Editing a nanobody against FabG

The target was 3-oxoacyl-[acyl-carrier-protein] reductase FabG from a Moraxellaceae bacterium.

Target sequence: MTKSMAREMARKNILVNAIAPGFIQTEMTDILPEEVKLEMLKNIPLQRFGSPNDIADAVEFLISDKASYITGQVLSVNGGFYM

Starting nanobody, numbered sequentially along the chain: QVQLVESGGGLVQPGGSLRLSCAASGSLSDNGYMGWYRQAPGKQRELVAHISIAGRIVYADSVKGRFTISRDNAKNTVYLQMNSLKPEDTAVYYCNELVYDSYDGMIVIRRDDDSWGQGTQVTVSS

Co-folded model of the target and the binder:
């Protein structure tokens, strides 16, 4: 979907990208028992949850002029979780 | 689509100040960034400053310490206070709203590089 939408919108000079977040620390994750958090962290190479700031920083990059030749991409912001 | 109208530009001497306004004709999105951009003749458009609904602010390095972005949600208006203006700040200034949505667990970001308004001219000249 992101790639198809990016192709159509490129004719109108509209860039389309997506962010795929991993595990993001929230108030809900803060109440989890420590052993549950450690189990979730096993599969995150950076050994920490992401923060809302990590996602916001990626959004800020994709909307910046430094990303003006980037479209149709999915940026995983997941501490290496997916692989 | 919200219509955005820029105003407040003008001719000013170096060291002077101007305050730009970006008034929205409809409700601003809860899931987006409002930004000020500028384009000098013969140059690419560049980000000057942006502010998220959550209050996160980013400035271009060239304007840090001199420019301040703010928003007034009650008036659907975003402001850019420009102090200590330099000739290199001469450009047409535009505002734009960059909206993002969640879709299937992903955040989808659309950036319209071709649908800009008239802008407001800022000229800094001695």
């Amino acid at each position: 979907m992101t790639k198809s939408m990016a192709r159509e919108m490129a004719r109108k000079n509209i860039l389309v990208n997506a962010i795929a977040p991993g595990f993001i620390q929230t108030e809900m994750t803060d109440i989890l028992p420590e052993e549950v958090k450690l189990e979730m962290l096993k599969n995150i190479p950076l050994q920490r949850f992401g923060s809302p700031n990590d996602i916001a920083d990626a959004v800020e990059f994709l909307i910046s002029d430094k990303a003006s030749y980037i479209t149709g991409q999915v940026l995983s912001v997941n501490g290496g979780f997916y692989m | 689509q919200v219509q955005l109208v820029e105003s407040g530009g003008g001719l000013v001497q170096p060291g002077g100040s101007l305050r730009l306004s970006c008034a929205a004709s409809g409700s601003l999105s809860d899931n987006g960034y409002m930004g000020w951009y500028r384009q000098a003749p013969g140059k690419q458009r560049e980000l000057v400053a942006h502010i998220s609904i959550a209050g996160r602010i980013v400035y271009a390095d060239s304007v840090k310490g001199r420019f301040t972005i703010s928003r007034d949600n009650a008036k659907n208006t975003v402001y850019l206070q420009m102090n200590s203006l330099k000739p290199e700040d001469t450009a047409v200034y535009y505002c734009n709203e960059l909206v993002y949505d969640s879709y299937d667990g992903m955040i989808v970001i659309r950036r319209d590089d071709d649908s800009w308004g008239q802008g407001t001219q800022v000229t800094v000249s001695s």

All structures and binding outcomes here were computed, and none was tested in an experiment.

The first mutant, Y103M/V108K/I109N/R111H, came out behind the starting design in the prediction. All four edits lay in CDR3, the nanobody's third binding loop, and two replaced hydrophobic side chains with charged or polar ones. Neither design could be placed reliably on the target, so no contact explained the loss.

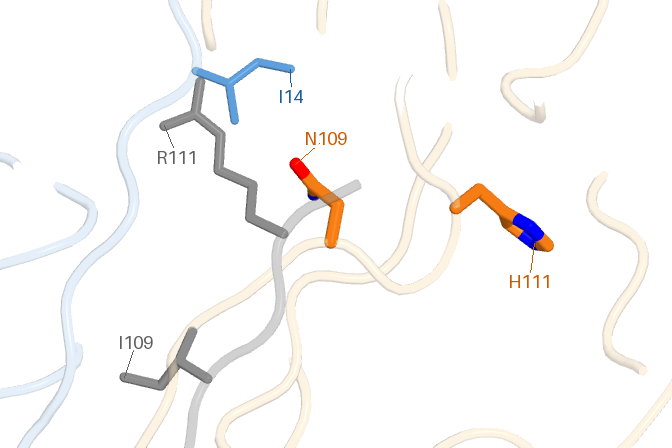
R111H and I109N near target I14, with the old binder laid onto the new pose; old side chains are gray, new ones orange and target residues blue. These views use one predicted model apiece and draw its polar contacts as dashes; the text goes by what most predictions agree on, which may be fewer bonds.

L28I/M106I/I107V/I109V also ranked worse than the start. These were conservative exchanges, one in CDR1 and three in CDR3, that kept each position hydrophobic. Each valine was a carbon shorter than the isoleucine it replaced, but the pose was too uncertain to show whether any packing was lost.

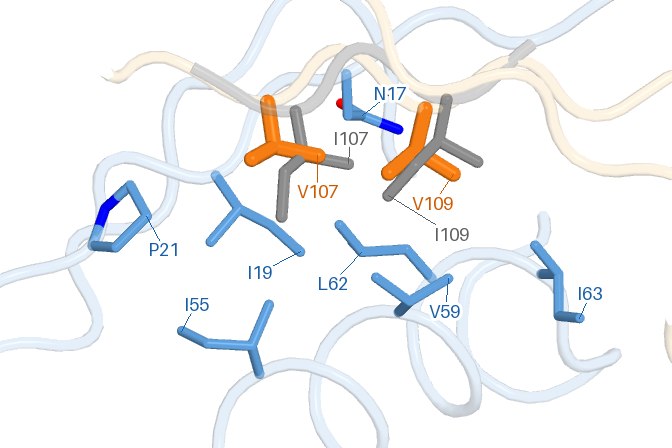
I109V and I107V with target residues including N17, I19, V59 and L62.

I107S alone was predicted to weaken binding. Serine put a small hydroxyl group where CDR3 had carried a branched hydrocarbon. This suggested that bulk or hydrophobicity was useful at position 107, although neither model established a partner for it.

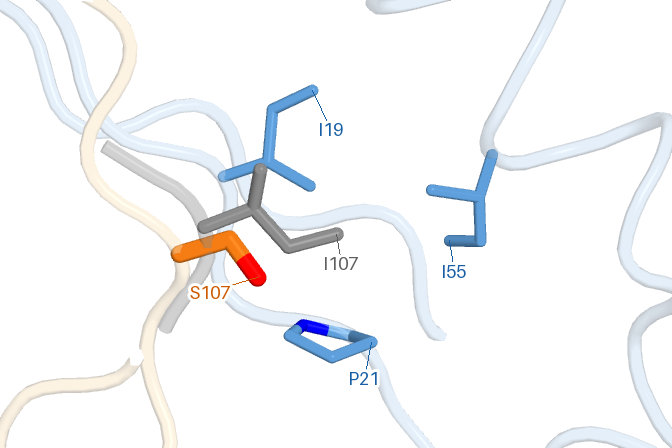
I107S beside target I19, P21 and I55.

With Y103F, the ranking stayed about level. The edit removed the hydroxyl from a CDR3 tyrosine and kept its aromatic ring. The nanobody's placement was unresolved with or without that hydroxyl, and the start remained the best design so far.

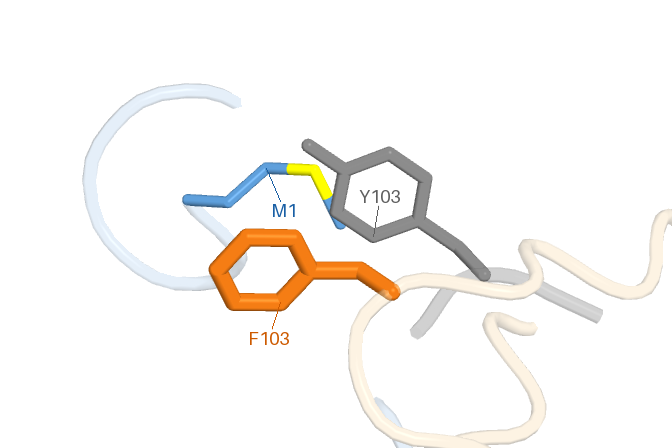
Y103F beside target M1.

Y33F/Y100K/I109Y/R110S made a poorer predicted binder. It removed a hydroxyl in CDR1, while in CDR3 it traded a ring for a positive charge, enlarged position 109 and dropped an arginine. Without dependable contacts, the loss could not be assigned to any one change.

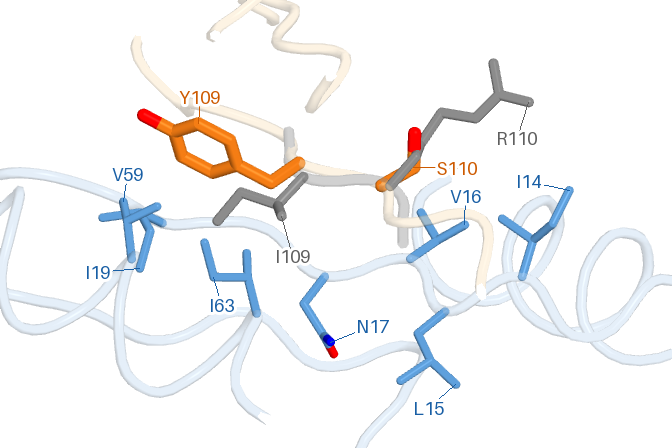
I109Y and R110S with target residues including I14, L15, V16 and V59.

The combination R56K/I107V/R110G/D114Y fell behind in the prediction. Lysine preserved the positive charge at position 56 in CDR2, while CDR3 lost two charged side chains and gained a glycine. Glycine can make a loop more flexible and costlier to order, but the models were too uncertain to support that explanation.

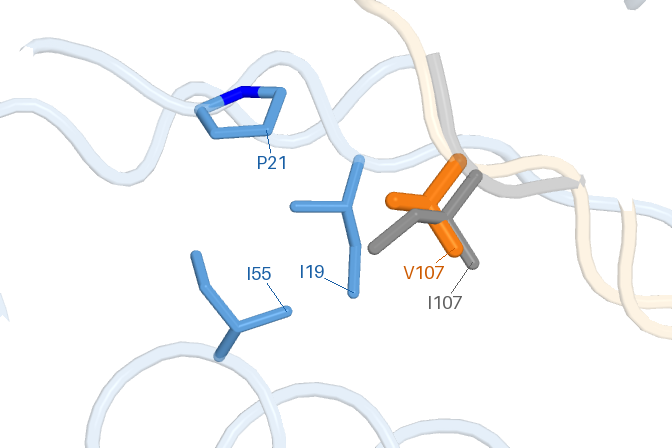
I107V beside target I19, P21 and I55.

H50Y/R56G/Y103F/I107P was predicted to destabilize the complex. CDR2 gained a larger ring and lost its arginine, and CDR3 received a proline, which restricts the backbone and has no amide hydrogen to donate. Any of these might have mattered, as no clear binding arrangement emerged.

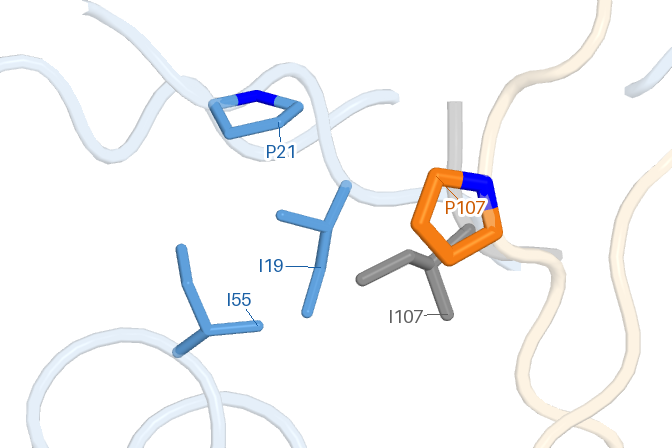
I107P beside target I19, P21 and I55.

A54D/L98I/I109V/R110V ranked about the same as the start and was not kept. An added aspartate in CDR2 and a lost arginine in CDR3 made the nanobody more negative, while the other two edits reshaped hydrophobic side chains. The pose stayed uncertain, and the edits could have been individually neutral or have offset one another.

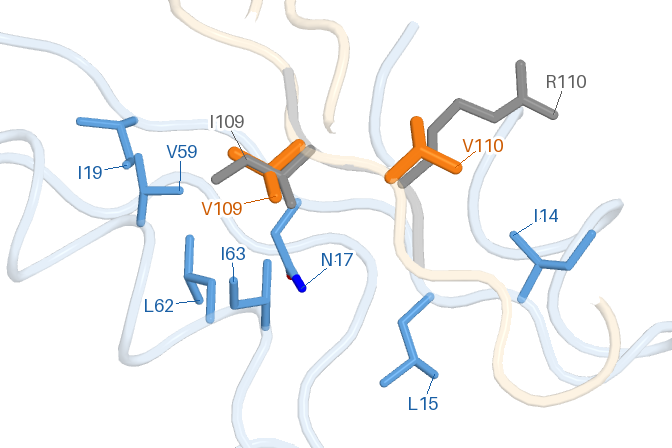
I109V and R110V with target residues including I14, L15, N17 and I19.

R56H left the prediction essentially unchanged. It replaced the long, positive CDR2 arginine with a shorter, mostly neutral ring. Because neither version had a settled position on the target, this said little about what the arginine might do in a well-formed interface.

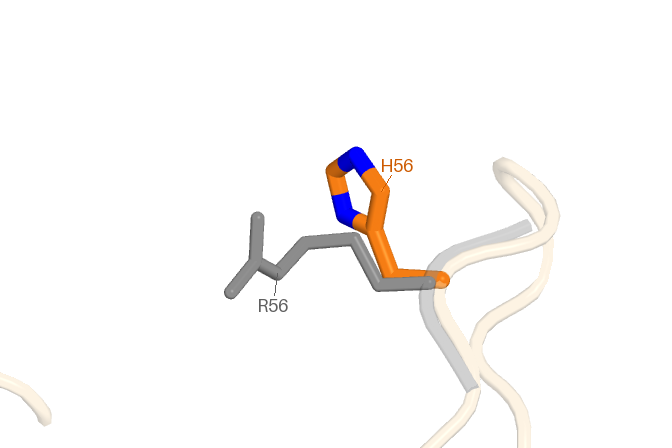
R56H with the old binder laid onto the new pose and no target residue close enough to draw.

Next came Y33T/Y103F/M106E/I109P, which ranked worse. It removed an aromatic ring from CDR1 and put a negative charge and a proline into a hydrophobic stretch of CDR3. Such changes could alter both the loop's shape and its surface, but there were no trustworthy contacts to compare.

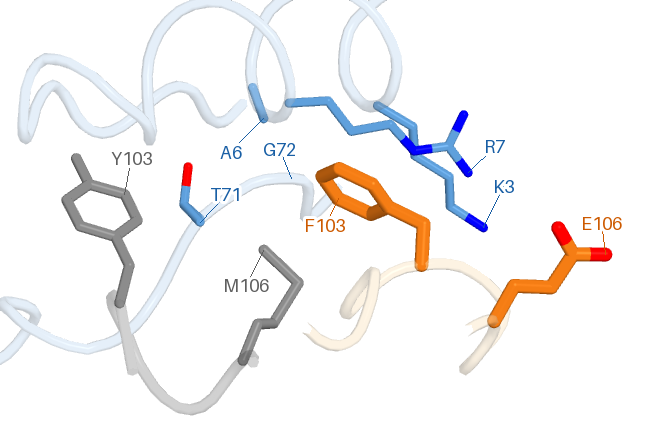
Y103F and M106E near target K3, A6, R7, T71 and G72, with the old binder laid onto the new pose.

Y33F/H50I/V58N/D113W was a poorer predicted binder than the start. The edits touched all three loops, and included a bulky tryptophan in place of a small acidic CDR3 residue. The binding mode remained undefined, and the tryptophan's effect could not be separated from the rest.

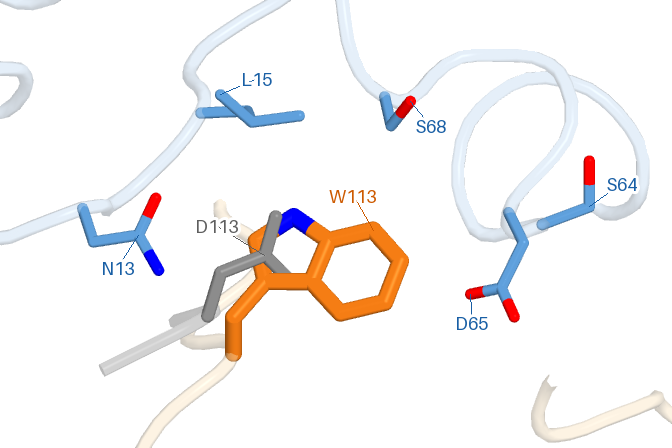
D113W with target N13, L15, S64, D65 and S68.

The single edit I107T came out behind in the prediction. Threonine branches close to the backbone, as isoleucine does, but is smaller and polar. Together with the serine result, this suggested that a small polar side chain suited this CDR3 position poorly, though again no reliable pose showed why.

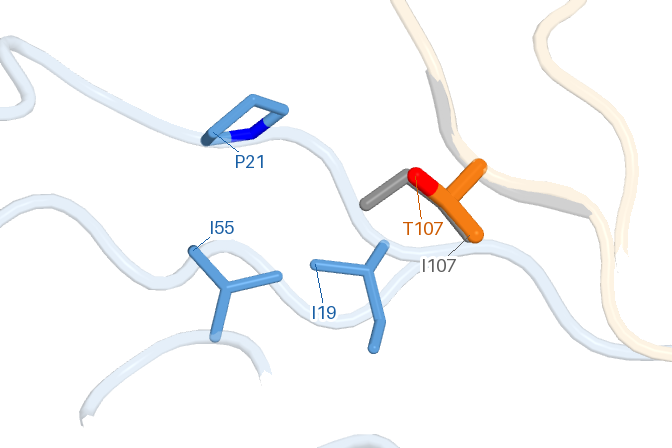
I107T beside target I19, P21 and I55.

I107V/I109L/D112M/D114S was predicted to weaken binding. It paired two mild hydrophobic swaps with the removal of two negative charges from CDR3. Those changes did not settle the nanobody on the target, and the unedited start was still the best design so far.

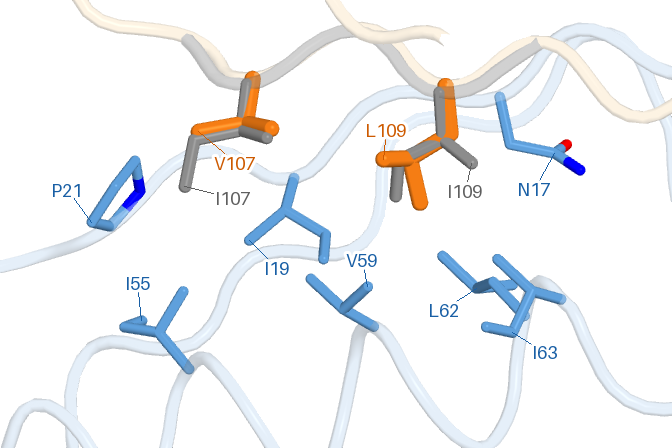
I109L and I107V with target residues including I19, I55, V59 and L62.

For Y33I/R56Y/Y103F/G105D, the ranking hardly moved. CDR1 lost a ring, CDR2 gained one, and a flexible CDR3 glycine became an aspartate. The placement was too doubtful to explain why such varied chemistry made so little difference, and the edits were not carried forward.

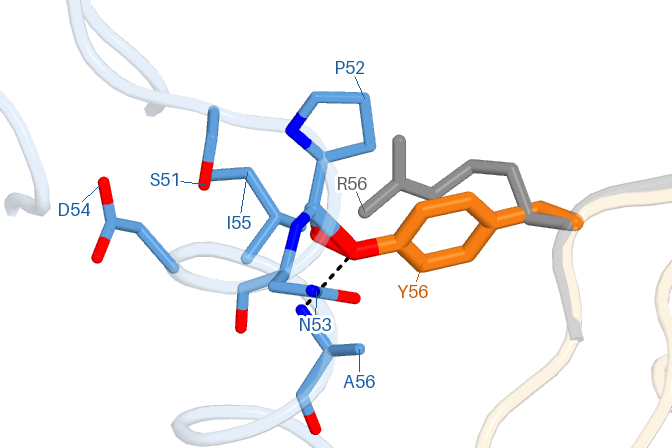
R56Y near target residues S51 through A56, with the old binder laid onto the new pose.

D113L ranked far better and became the best design so far. It exchanged a negative CDR3 side chain for a hydrophobic one of similar shape. The start had offered no reliable pose, and the new leucine made no consistent contact with the target, so direct contacts did not explain the gain. Losing the charge may have changed the loop's preferred shape or lowered the cost of drawing it out of water. The earlier mutant containing D113W had also lost that charge and ranked worse, but it carried a much larger side chain and three other edits.

With D113L in place, an interface could be described. The nanobody's L98, Y100 and R110 rested against target I63, V59 and M5, respectively, and the backbone of its I107 formed a hydrogen bond with the backbone of target I19.

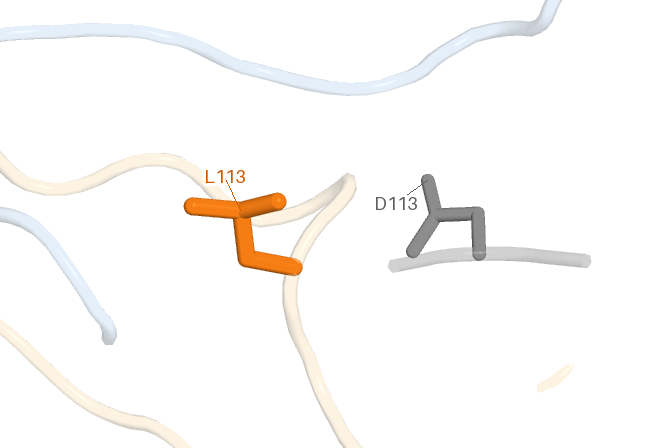
D113L with the old binder laid onto the new pose and no target residue near enough to draw.

L98I/Y100I/I107V/R110V, added on top of D113L, came out ahead in the prediction, and all four CDR3 edits were kept. Three preserved existing contacts. The nanobody's I98 lay against target I63 as the leucine had, and its I100 took over the tyrosine's contact with target V59, suggesting that an aliphatic side chain was enough for this hydrophobic surface. Its V107 retained the hydrogen bond to target I19, which used only backbone atoms. At position 110, the arginine's contact with target M5 disappeared, and the valine only grazed target I14, L15 and V16.

Contacts also shifted at unedited positions. The nanobody's Y33 now pressed against target E60 and hydrogen-bonded to it, and its H50 met target I63. Meanwhile, its V58 and D112 lost their contacts with target E60 and M9, respectively. The gain may therefore have come from a change in how the whole nanobody sat, and no single edit could take the credit.

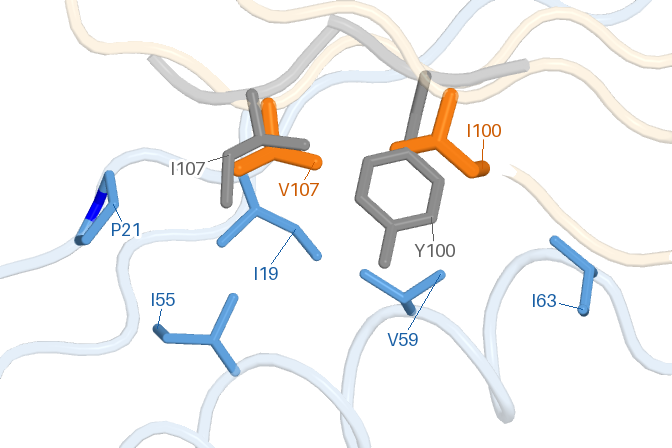
I107V and Y100I with target I19, P21, I55, V59 and I63.

The best design overall thus carried L98I/Y100I/I107V/R110V/D113L. It ranked far better than the start, and its interface was predicted with moderate confidence.

Final sequence: QVQLVESGGGLVQPGGSLRLSCAASGSLSDNGYMGWYRQAPGKQRELVAHISIAGRIVYADSVKGRFTISRDNAKNTVYLQMNSLKPEDTAVYYCNEIVIDSYDGMVVIVRDLDSWGQGTQVTVSS

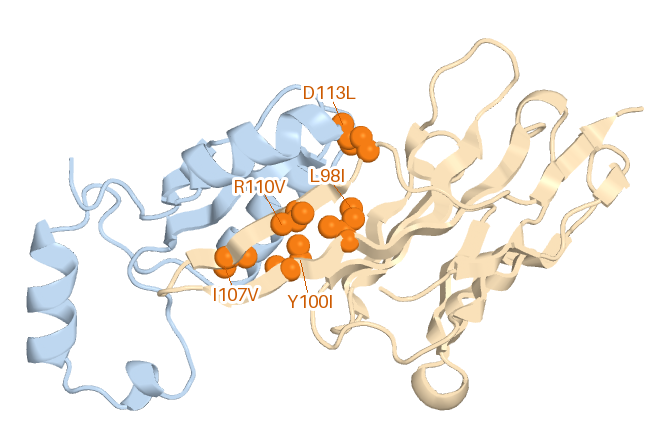
The whole final complex, with the target in pale blue, the nanobody in pale orange and the side chains that differ from the start as orange spheres.

Against this target, the predictions favored a CDR3 that ran alongside a target strand and paired with its backbone. In the final model, nanobody V107, I109, R111 and L113 made backbone hydrogen bonds with target I19, N17, L15 and N13, respectively, in the alternating pattern typical of paired beta strands. L113 now also lay against target N13 and L15. Beside it, nanobody D112 touched target I14 and nanobody D114 hydrogen-bonded to target N13. Valine and isoleucine generally suit strands, which may have helped this stretch hold its shape.

Around that pairing, the favored design covered hydrophobic target residues with aliphatic side chains and rings. Nanobody Y33, H50 and I98 gathered on target I63, nanobody I100 met target V59, and nanobody I109 bridged target I19, V59 and L62. Farther along, nanobody M106 rested on target A20 and V74, and nanobody Y103 on target M1.

Polar side chains completed the modelled interface. Nanobody R56 formed salt bridges with target D57 and E60 and a hydrogen bond with target N53, while nanobody Y33 also hydrogen-bonded to target E60. Nanobody R111 reached the backbone of target L62, I63 and S64 at the end of a helix, where a positive hydrogen bond donor is generally well suited. These roles were read from the final model and were not tested by single edits in that design.

In sum, the predictions favored leucine over aspartate at nanobody position 113, the one large gain traced to a single edit, along with branched hydrophobic residues at 98, 100, 107 and 109, and kept tyrosine at 33 and arginines at 56 and 111. They disfavored serine and threonine at 107. Proline at 107 or 109 also looked best avoided, since it would be expected to interrupt the backbone pairing, although each appeared only alongside other edits in a mutant that ranked worse.